The starting design was a nanobody (VHH) against an Hpt domain-containing protein from Burkholderia cenocepacia. Structures and outcomes alike were computed, so everything said here about binding is a prediction.

Target: MHALLEKSLTQSLAGARDAVARNDINALRHELHSLRGAFATIHEHAVADAVGALQALVHEGDMVSFDARLAEVERLAREALRRRATQTPSV

Starting design: QVQLQESGGGLVQAGGSLRLSCAASGSIGSNSPWTWYRQAPGKQREWVATMLRTGRPIYASSVEGRFTLSRDNAKNTVYLQMNSLKPEDTAVYYCNLLNKGRSYWGQGTQVTVSS

This is the structural model for those sequences.
Amino acid sequence: MHALLEKSLTQSLAGARDAVARNDINALRHELHSLRGAFATIHEHAVADAVGALQALVHEGDMVSFDARLAEVERLAREALRRRATQTPSV
Amino acid sequence: QVQLQESGGGLVQAGGSLRLSCAASGSIGSNSPWTWYRQAPGKQREWVATMLRTGRPIYASSVEGRFTLSRDNAKNTVYLQMNSLKPEDTAVYYCNLLNKGRSYWGQGTQVTVSS
């Protein structure tokens, strides 16, 4: 379960970074939507909200701020998954 | 080259209000995104609110409707008005500014909400 979540996160972030490099905003929106939904599904709403803030930066075309904030959101997301891997699954 | 100073924290009873300030010194770009984070003891840092470049505020679901961002461009300052405070809002609140892609952090201000 948690290894699949970590792999999915890595794939989504790689997809998002690739979309940025190609200037493919539609692909980027798709990746962020999927990522937000994935964290909401596992009840990591603080992380899901942080991804929502990334979506807002994309919507406004602020890609410099997006790049700077993406690394922080990745850190928060990985910390959340590590916490879950060392704990009983949340109810 | 940017320094941030948070202020306005303190002790308040549940249901009360506080206004936090984050003042920037140094050279900043106009309309840089300003963000508030918070961190309770033993917990992961949590995004709270962002003032986007356009001036549009966005909020985490846990604070929407209770917290309000505003800014004073003449003072290079953003404010976080926190109403209907709950014990769950107890944390150190940090201001963050993205200026030309660089991230700057303040030292934090303590907010404690007693039940």
């Amino acid at each position: 379960m948690h290894a699949l979540l970590e792999k999915s996160l890595t794939q989504s972030l790689a997809g998002a970074r690739d979309a940025v490099a190609r200037n493919d905003i539609n692909a980027l929106r798709h990746e962020l939507h999927s990522l937000r939904g994935a964290f909401a599904t596992i009840h990591e709403h603080a992380v899901a909200d942080a991804v929502g803030a990334l979506q807002a930066l994309v919507h406004e075309g602020d890609m410099v701020s997006f790049d700077a904030r993406l690394a922080e959101v990745e850190r928060l997301a990985r910390e959340a998954l590590r916490r879950r891997a060392t704990q009983t699954p949340s109810v | 080259q940017v320094q941030l100073q948070e202020s306005g924290g303190g002790l308040v009873q549940a249901g009360g209000s506080l206004r936090l300030s984050c003042a920037a010194s140094g050279s900043i770009g106009s309309n840089s995104p300003w963000t508030w984070y918070r961190q309770a003891p033993g917990k992961q840092r949590e995004w709270v609110a962002t003032m986007l470049r356009t001036g549009r505020p966005i909020y985490a679901s846990s604070v929407e409707g209770r917290f309000t961002l505003s800014r004073d461009n003449a003072k290079n300052t953003v404010y976080l008005q926190m109403n209907s405070l709950k014990p769950e809002d107890t944390a150190v609140y940090y201001c963050n500014l993205l200026n030309k892609g660089r991230s700057y952090w303040g030292q934090g201000t303590q907010v404690t909400v007693s039940s």

Numbering runs sequentially along each chain, without an antibody scheme. The nanobody lay against a mostly helical surface. In its framework, Q44 contacted target L76, E79 and R83, R45 formed a salt bridge with target E72, W47 rested on target D49, A50 and A53, and S61 hydrogen-bonded to D49. CDR2 covered the stretch from target A53 to D62, while CDR3 met target S65, A68 and R69.

## Trial 1

The replacements were T35->E in CDR1, where threonine grazed target R69, and I58->P in CDR2, where isoleucine rested on target A53. Against the starting design, the variant was predicted to bind far more weakly. It had no reliable pose. Proline may have distorted the CDR2 backbone, though the added charge could also have been responsible.

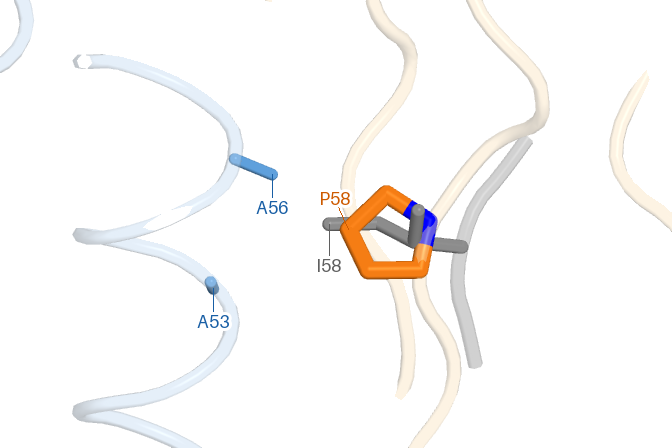
I58->P near target A53 and A56, with the old side chain gray, the new one orange and target residues blue. These views use one predicted model apiece and draw its polar contacts as dashes; the text follows the consensus of the predictions, so the two can differ.

## Trial 2

T54->H altered a threonine that touched and hydrogen-bonded to target E60, and K100->W a lysine at the fringe of target V64. Binding dropped, per the model. H54 kept the same interactions and W100 remained peripheral, so the contacts did not explain the loss.

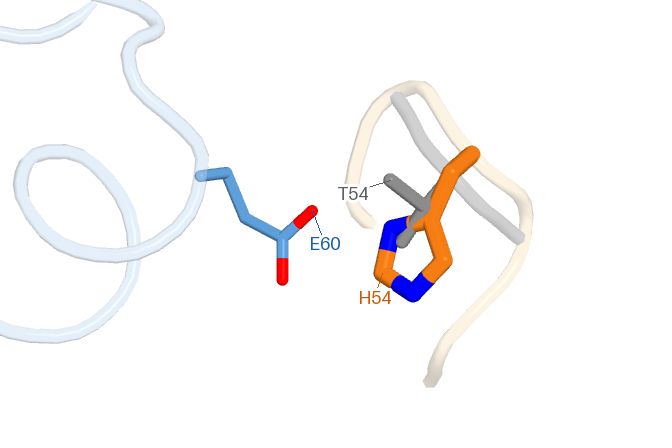
T54->H beside target E60.

## Trial 3

L52->F was paired with I58->P. The leucine lay against target A56 and E60, and the isoleucine against A53. The binder was predicted to hold on far more loosely than the running best, still the starting design. No dependable pose emerged, possibly because both nonpolar CDR2 contacts were reshaped at once.

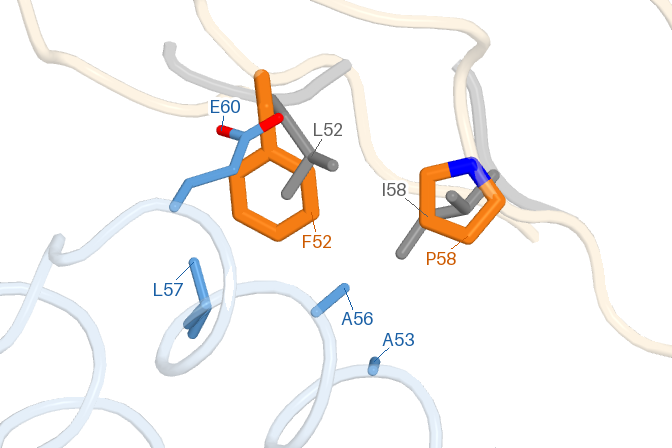
L52->F and I58->P overlaid on the earlier pose, with target A53, A56, L57 and E60.

## Trial 4

T54->S removed a methyl group from the residue that touched and hydrogen-bonded to target E60. This was a predicted winner for binding and became the running best. S54 kept a hydrogen bond to E60 and added one through its backbone, although binder R56 lost its salt bridge to that glutamate. The smaller side chain probably let the loop settle more comfortably around E60.

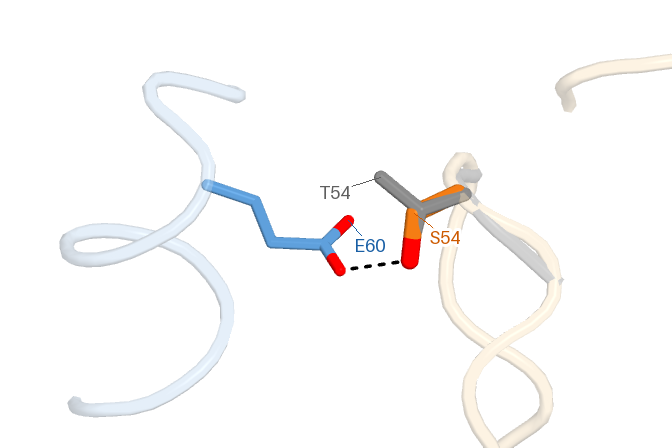
T54->S beside target E60.

## Trial 5

L52->F changed the leucine on target A56 and E60, while N96->Q lengthened a CDR3 residue hydrogen-bonded to target R69. The variant's modelled grip was far looser than before, and its placement was uncertain. The ring may have crowded the helix, or the longer amide may have overshot R69.

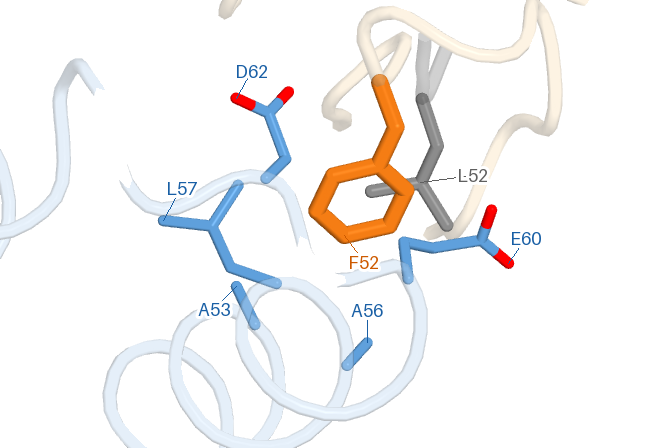
L52->F among target A53, A56, L57, E60 and D62.

## Trial 6

L52->K put a charge at the contact with target A56 and E60. R53->H replaced an arginine that lay against target D62 in a salt bridge. Compared with the running best, the variant was expected to bind much more weakly. It found no convincing pose. Histidine is shorter than arginine and mostly neutral, so it probably served D62 poorly, and lysine may have been costly to bury.

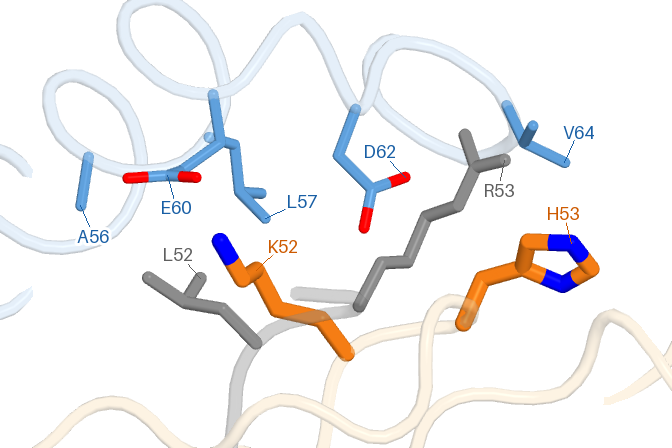
L52->K and R53->H near target A56, L57, E60, D62 and V64.

## Trial 7

P33->R replaced a CDR1 proline that only skimmed target L57, D62 and S65. L98->V shortened a CDR3 leucine resting on target S65, A68 and R69. Predicted binding rose, and both replacements were carried forward.

R33 lay along target L57 and D62, formed a salt bridge with D62 and hydrogen-bonded to the backbone of V64, though it came near the like-charged R69. V98 now touched V64, and binder S54 lost its backbone bond to E60. Arginine's long stem and charged tip plausibly suited this partly nonpolar, partly acidic spot, but neither replacement was tested alone.

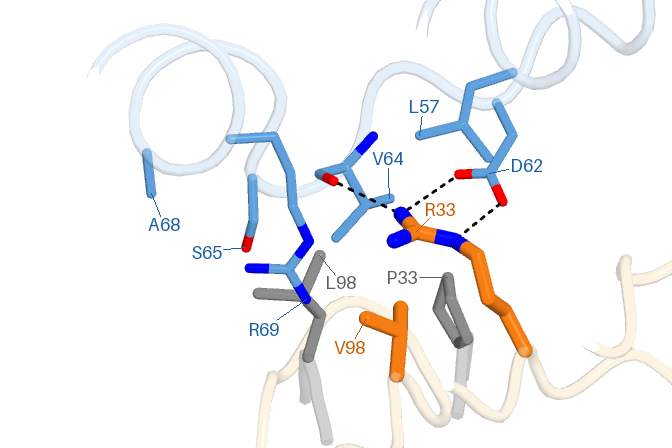
P33->R and L98->V with target L57, D62, V64, S65, A68 and R69.

## Trial 8

L52->Y and I58->L changed the residues covering target A56 and E60, and target A53, respectively. In the model, the binder held on much more loosely than the running best. No pose could be trusted. Tyrosine's bulk or leucine's different branching may have spoiled a close fit to the helix.

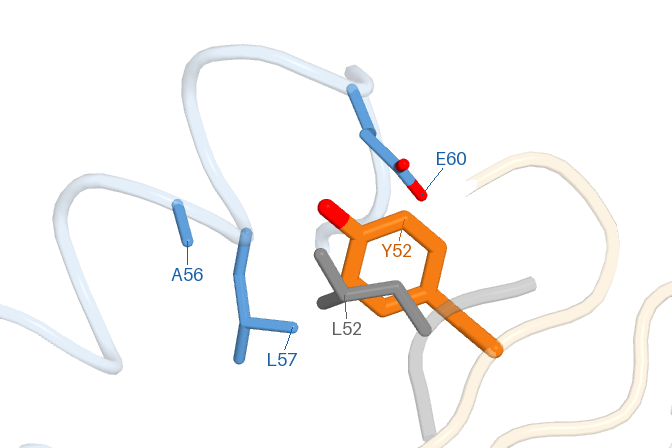
L52->Y overlaid on the earlier pose, with target A56, L57 and E60.

## Trial 9

R33->M replaced the arginine engaging target L57, D62 and the V64 backbone, and V98->F enlarged the valine on V64. The pair was a heavy loser for predicted binding. M33 touched L57 and S65 but made no polar bonds, and binder R53 lost a backbone hydrogen bond to E60. F98 spread over V64, S65 and A68. The wider nonpolar contact apparently could not make up for the missing polar interactions, or itself crowded the site.

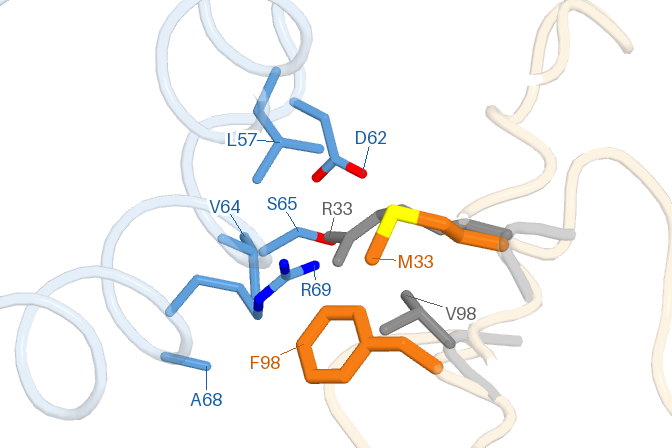
R33->M and V98->F with target L57, D62, V64, S65, A68 and R69.

## Trial 10

I58->V trimmed one carbon from the side chain on target A53. The computed grip was looser than before. V58 touched A56 instead, and binder S54 regained its backbone bond to E60 without rescuing the result. This lone replacement suggested that isoleucine's reach to A53 mattered.

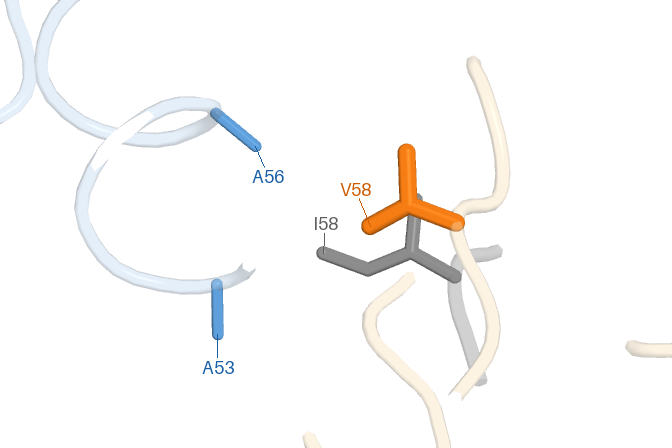
I58->V beside target A53 and A56.

## Trial 11

S54->L removed the hydroxyl at the hydrogen bond with target E60, and I58->T made the contact with target A53 smaller and more polar. Relative to the running best, predicted binding was far weaker, with no settled pose. Each new side chain was arguably mismatched, leucine facing a carboxylate and threonine facing alanine's methyl group.

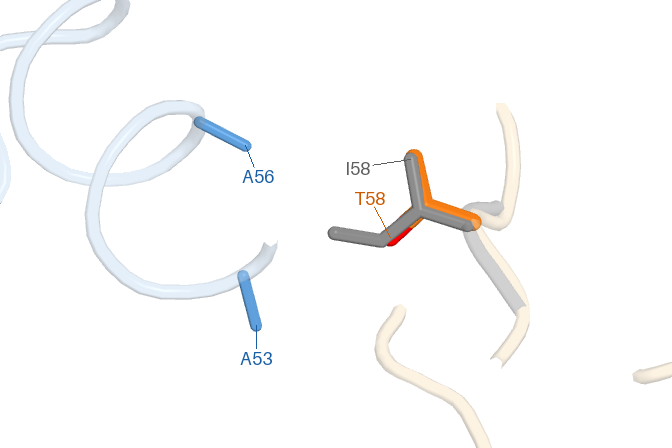
I58->T overlaid on the earlier pose, with target A53 and A56.

## Trial 12

R53->N replaced the arginine that lay against target D62, formed a salt bridge with it and bonded to E60 through its backbone. Binding fell, according to the model. N53 made only a hydrogen bond to D62. A short neutral amide seemed a poor substitute for a long, positive side chain at this aspartate.

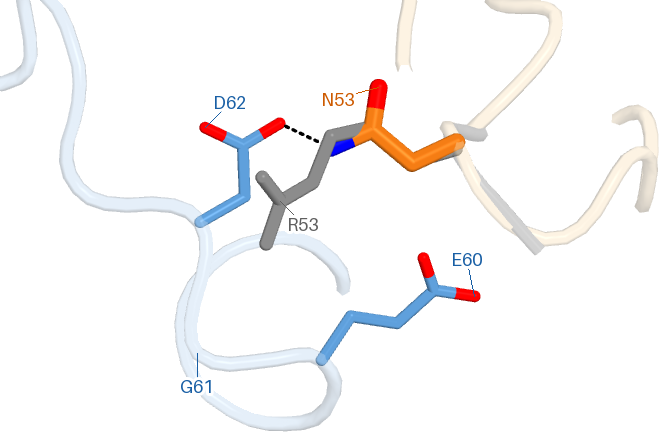
R53->N near target E60, G61 and D62.

## Trial 13

R33->W and I58->W placed tryptophans where arginine had engaged target L57, D62 and V64 and isoleucine had covered A53. The binder was expected to hold on far more loosely than the running best, and it could not be placed reliably. Lost charge pairing and added bulk were both plausible causes.

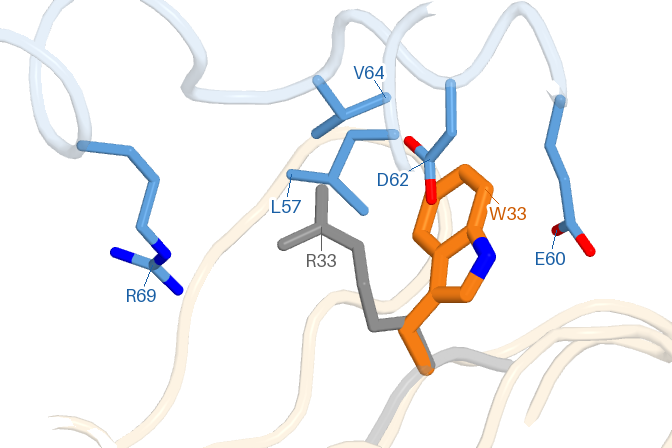
R33->W overlaid on the earlier pose, with target L57, E60, D62, V64 and R69.

## Trial 14

L52->I shifted the branch of the side chain on target A56 and E60. R56->Y changed a binder residue that by then had no consistent target contact. The model made this a loser by a wide margin, with no credible pose. Position 52 may have been sensitive to shape as well as size, though an effect of the tyrosine could not be excluded.

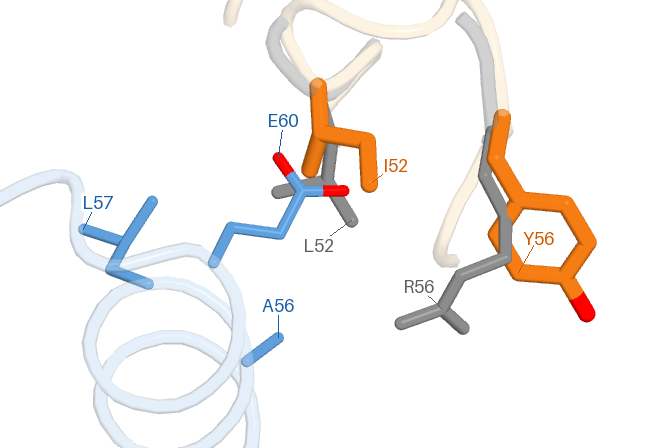
L52->I and R56->Y overlaid on the earlier pose, with target A56, L57 and E60.

## Trial 15

G101->H and S103->E were both in CDR3, where glycine had brushed target V64 and serine had brushed S65 and R69. The predicted grip was tighter than before, and this variant became the running best.

E103 settled against S65 and formed a salt bridge with R69, while H101 stayed marginal. Binder R33 no longer sat close to R69, and binder R53 lost its backbone bond to E60. Giving R69 an acidic partner was the likeliest reason for the gain, although the histidine's share was not separated out.

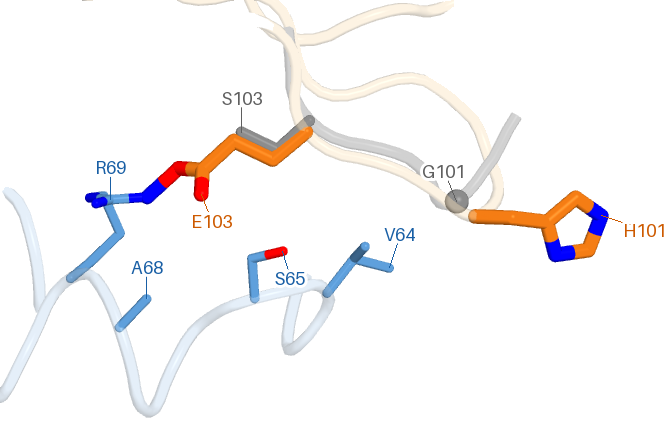
S103->E and G101->H with target V64, S65, A68 and R69.

## Trial 16

L52->A shrank the residue on target A56 and E60, and V98->N made the contact with target V64 polar. Set against the running best, the variant bound far more weakly in the prediction.

A52 touched only E60, binder I58 slid from A53 to A56, and binder E103 came off S65. N98 stayed on V64 and hydrogen-bonded to S65, and binder R56 regained its salt bridge with E60. These polar gains seemingly did not offset the poorer nonpolar fit along the helix.

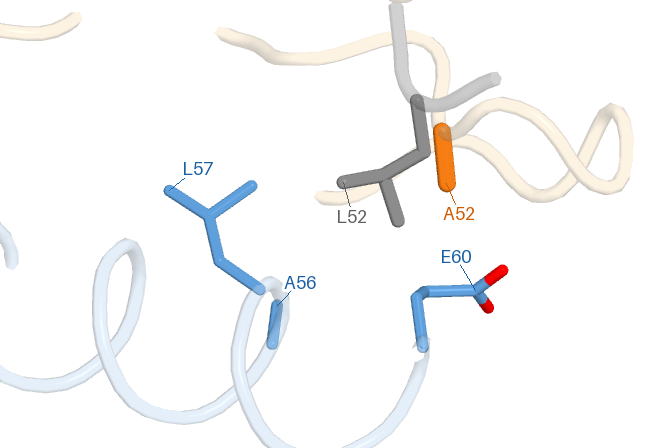
L52->A near target A56, L57 and E60.

## Trial 17

R33->Y replaced the arginine bound to target L57, D62 and the V64 backbone, and S54->H the serine hydrogen-bonded to E60. Binding dropped sharply, per the model. Y33 still covered L57 and D62 but lacked the salt bridge and hydrogen bond, and H54 hardly reached E60. Binder E103 left S65 and neared the like-charged target E72. Covering this acidic patch without bonding to it was probably insufficient.

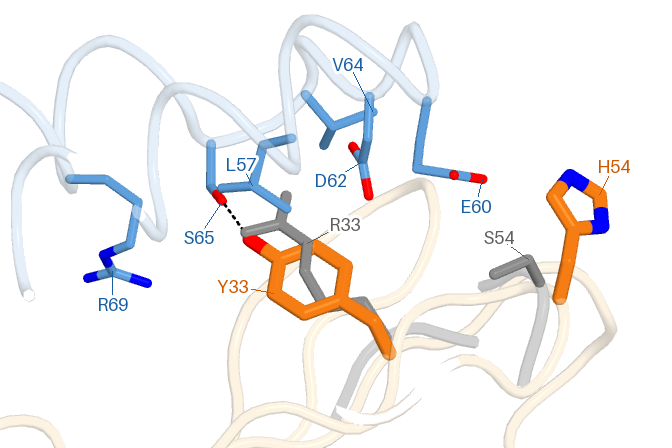
R33->Y and S54->H with target L57, E60, D62, V64, S65 and R69.

## Trial 18

L52->G removed the side chain on target A56 and E60, while R102->M changed a CDR3 residue in slight contact with V64. The modelled hold was much looser than that of the running best, and no clear pose remained. Glycine may have left a gap and made CDR2 more flexible, though methionine could have contributed.

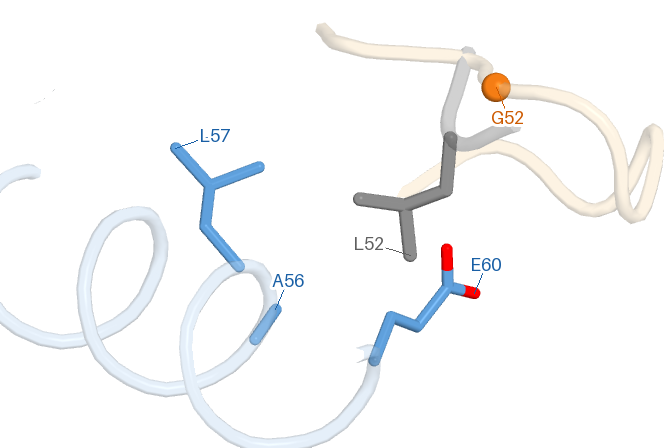
L52->G overlaid on the earlier pose, with target A56, L57 and E60.

## Trial 19

R33->Y again replaced the arginine at target L57, D62 and V64, this time with L52->Q at the contact with A56 and E60. The combination was a severe loser for predicted binding and gave no trustworthy pose. It probably gave up a charge pair and a nonpolar contact together.

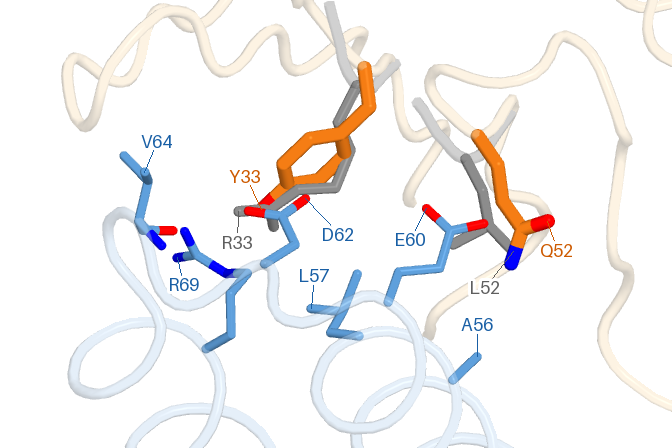
R33->Y and L52->Q overlaid on the earlier pose, with target A56, L57, E60, D62, V64 and R69.

## Final design and target preferences

The best design overall came from trial 15 and carried P33->R, T54->S, L98->V, G101->H and S103->E. It had a confidently modelled interface and was predicted to bind far better than the start.

Final design: QVQLQESGGGLVQAGGSLRLSCAASGSIGSNSRWTWYRQAPGKQREWVATMLRSGRPIYASSVEGRFTLSRDNAKNTVYLQMNSLKPEDTAVYYCNLVNKHREYWGQGTQVTVSS

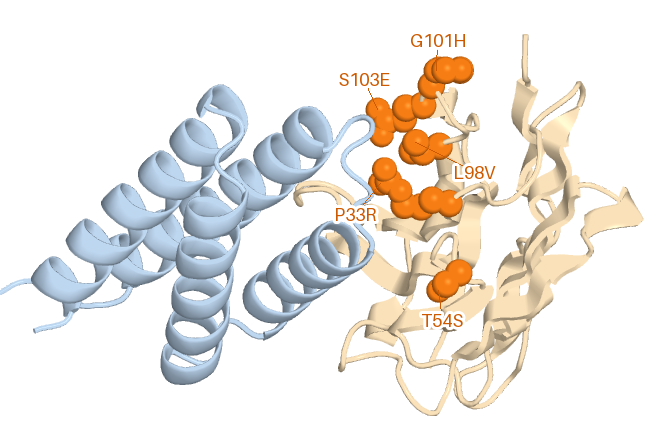
The final complex, with the target pale blue, the binder pale orange and side chains that differ from the start as orange spheres.

The predictions favored aliphatic side chains over the target's A53 and A56. Isoleucine at binder position 58 beat valine directly. Every variant lacking L52 did far worse, although each also carried another replacement. Binder V98 supplied a compact contact with target V64.

Around these contacts, the predictions favored matched polar partners: arginines at binder positions 33 and 53 for target D62, a small hydroxyl at 54 for target E60, and glutamate at 103 for target R69, which also hydrogen-bonded to binder Y37. The framework contacts were never varied, and binder Q44, R45, W47, A60 and S61 still lay along target D49, A53, E72, L76 and E79.

The changes to avoid, by these predictions, were neutralizing the arginines at D62, putting bulky side chains at position 54, and altering the size, shape or polarity of L52 and I58.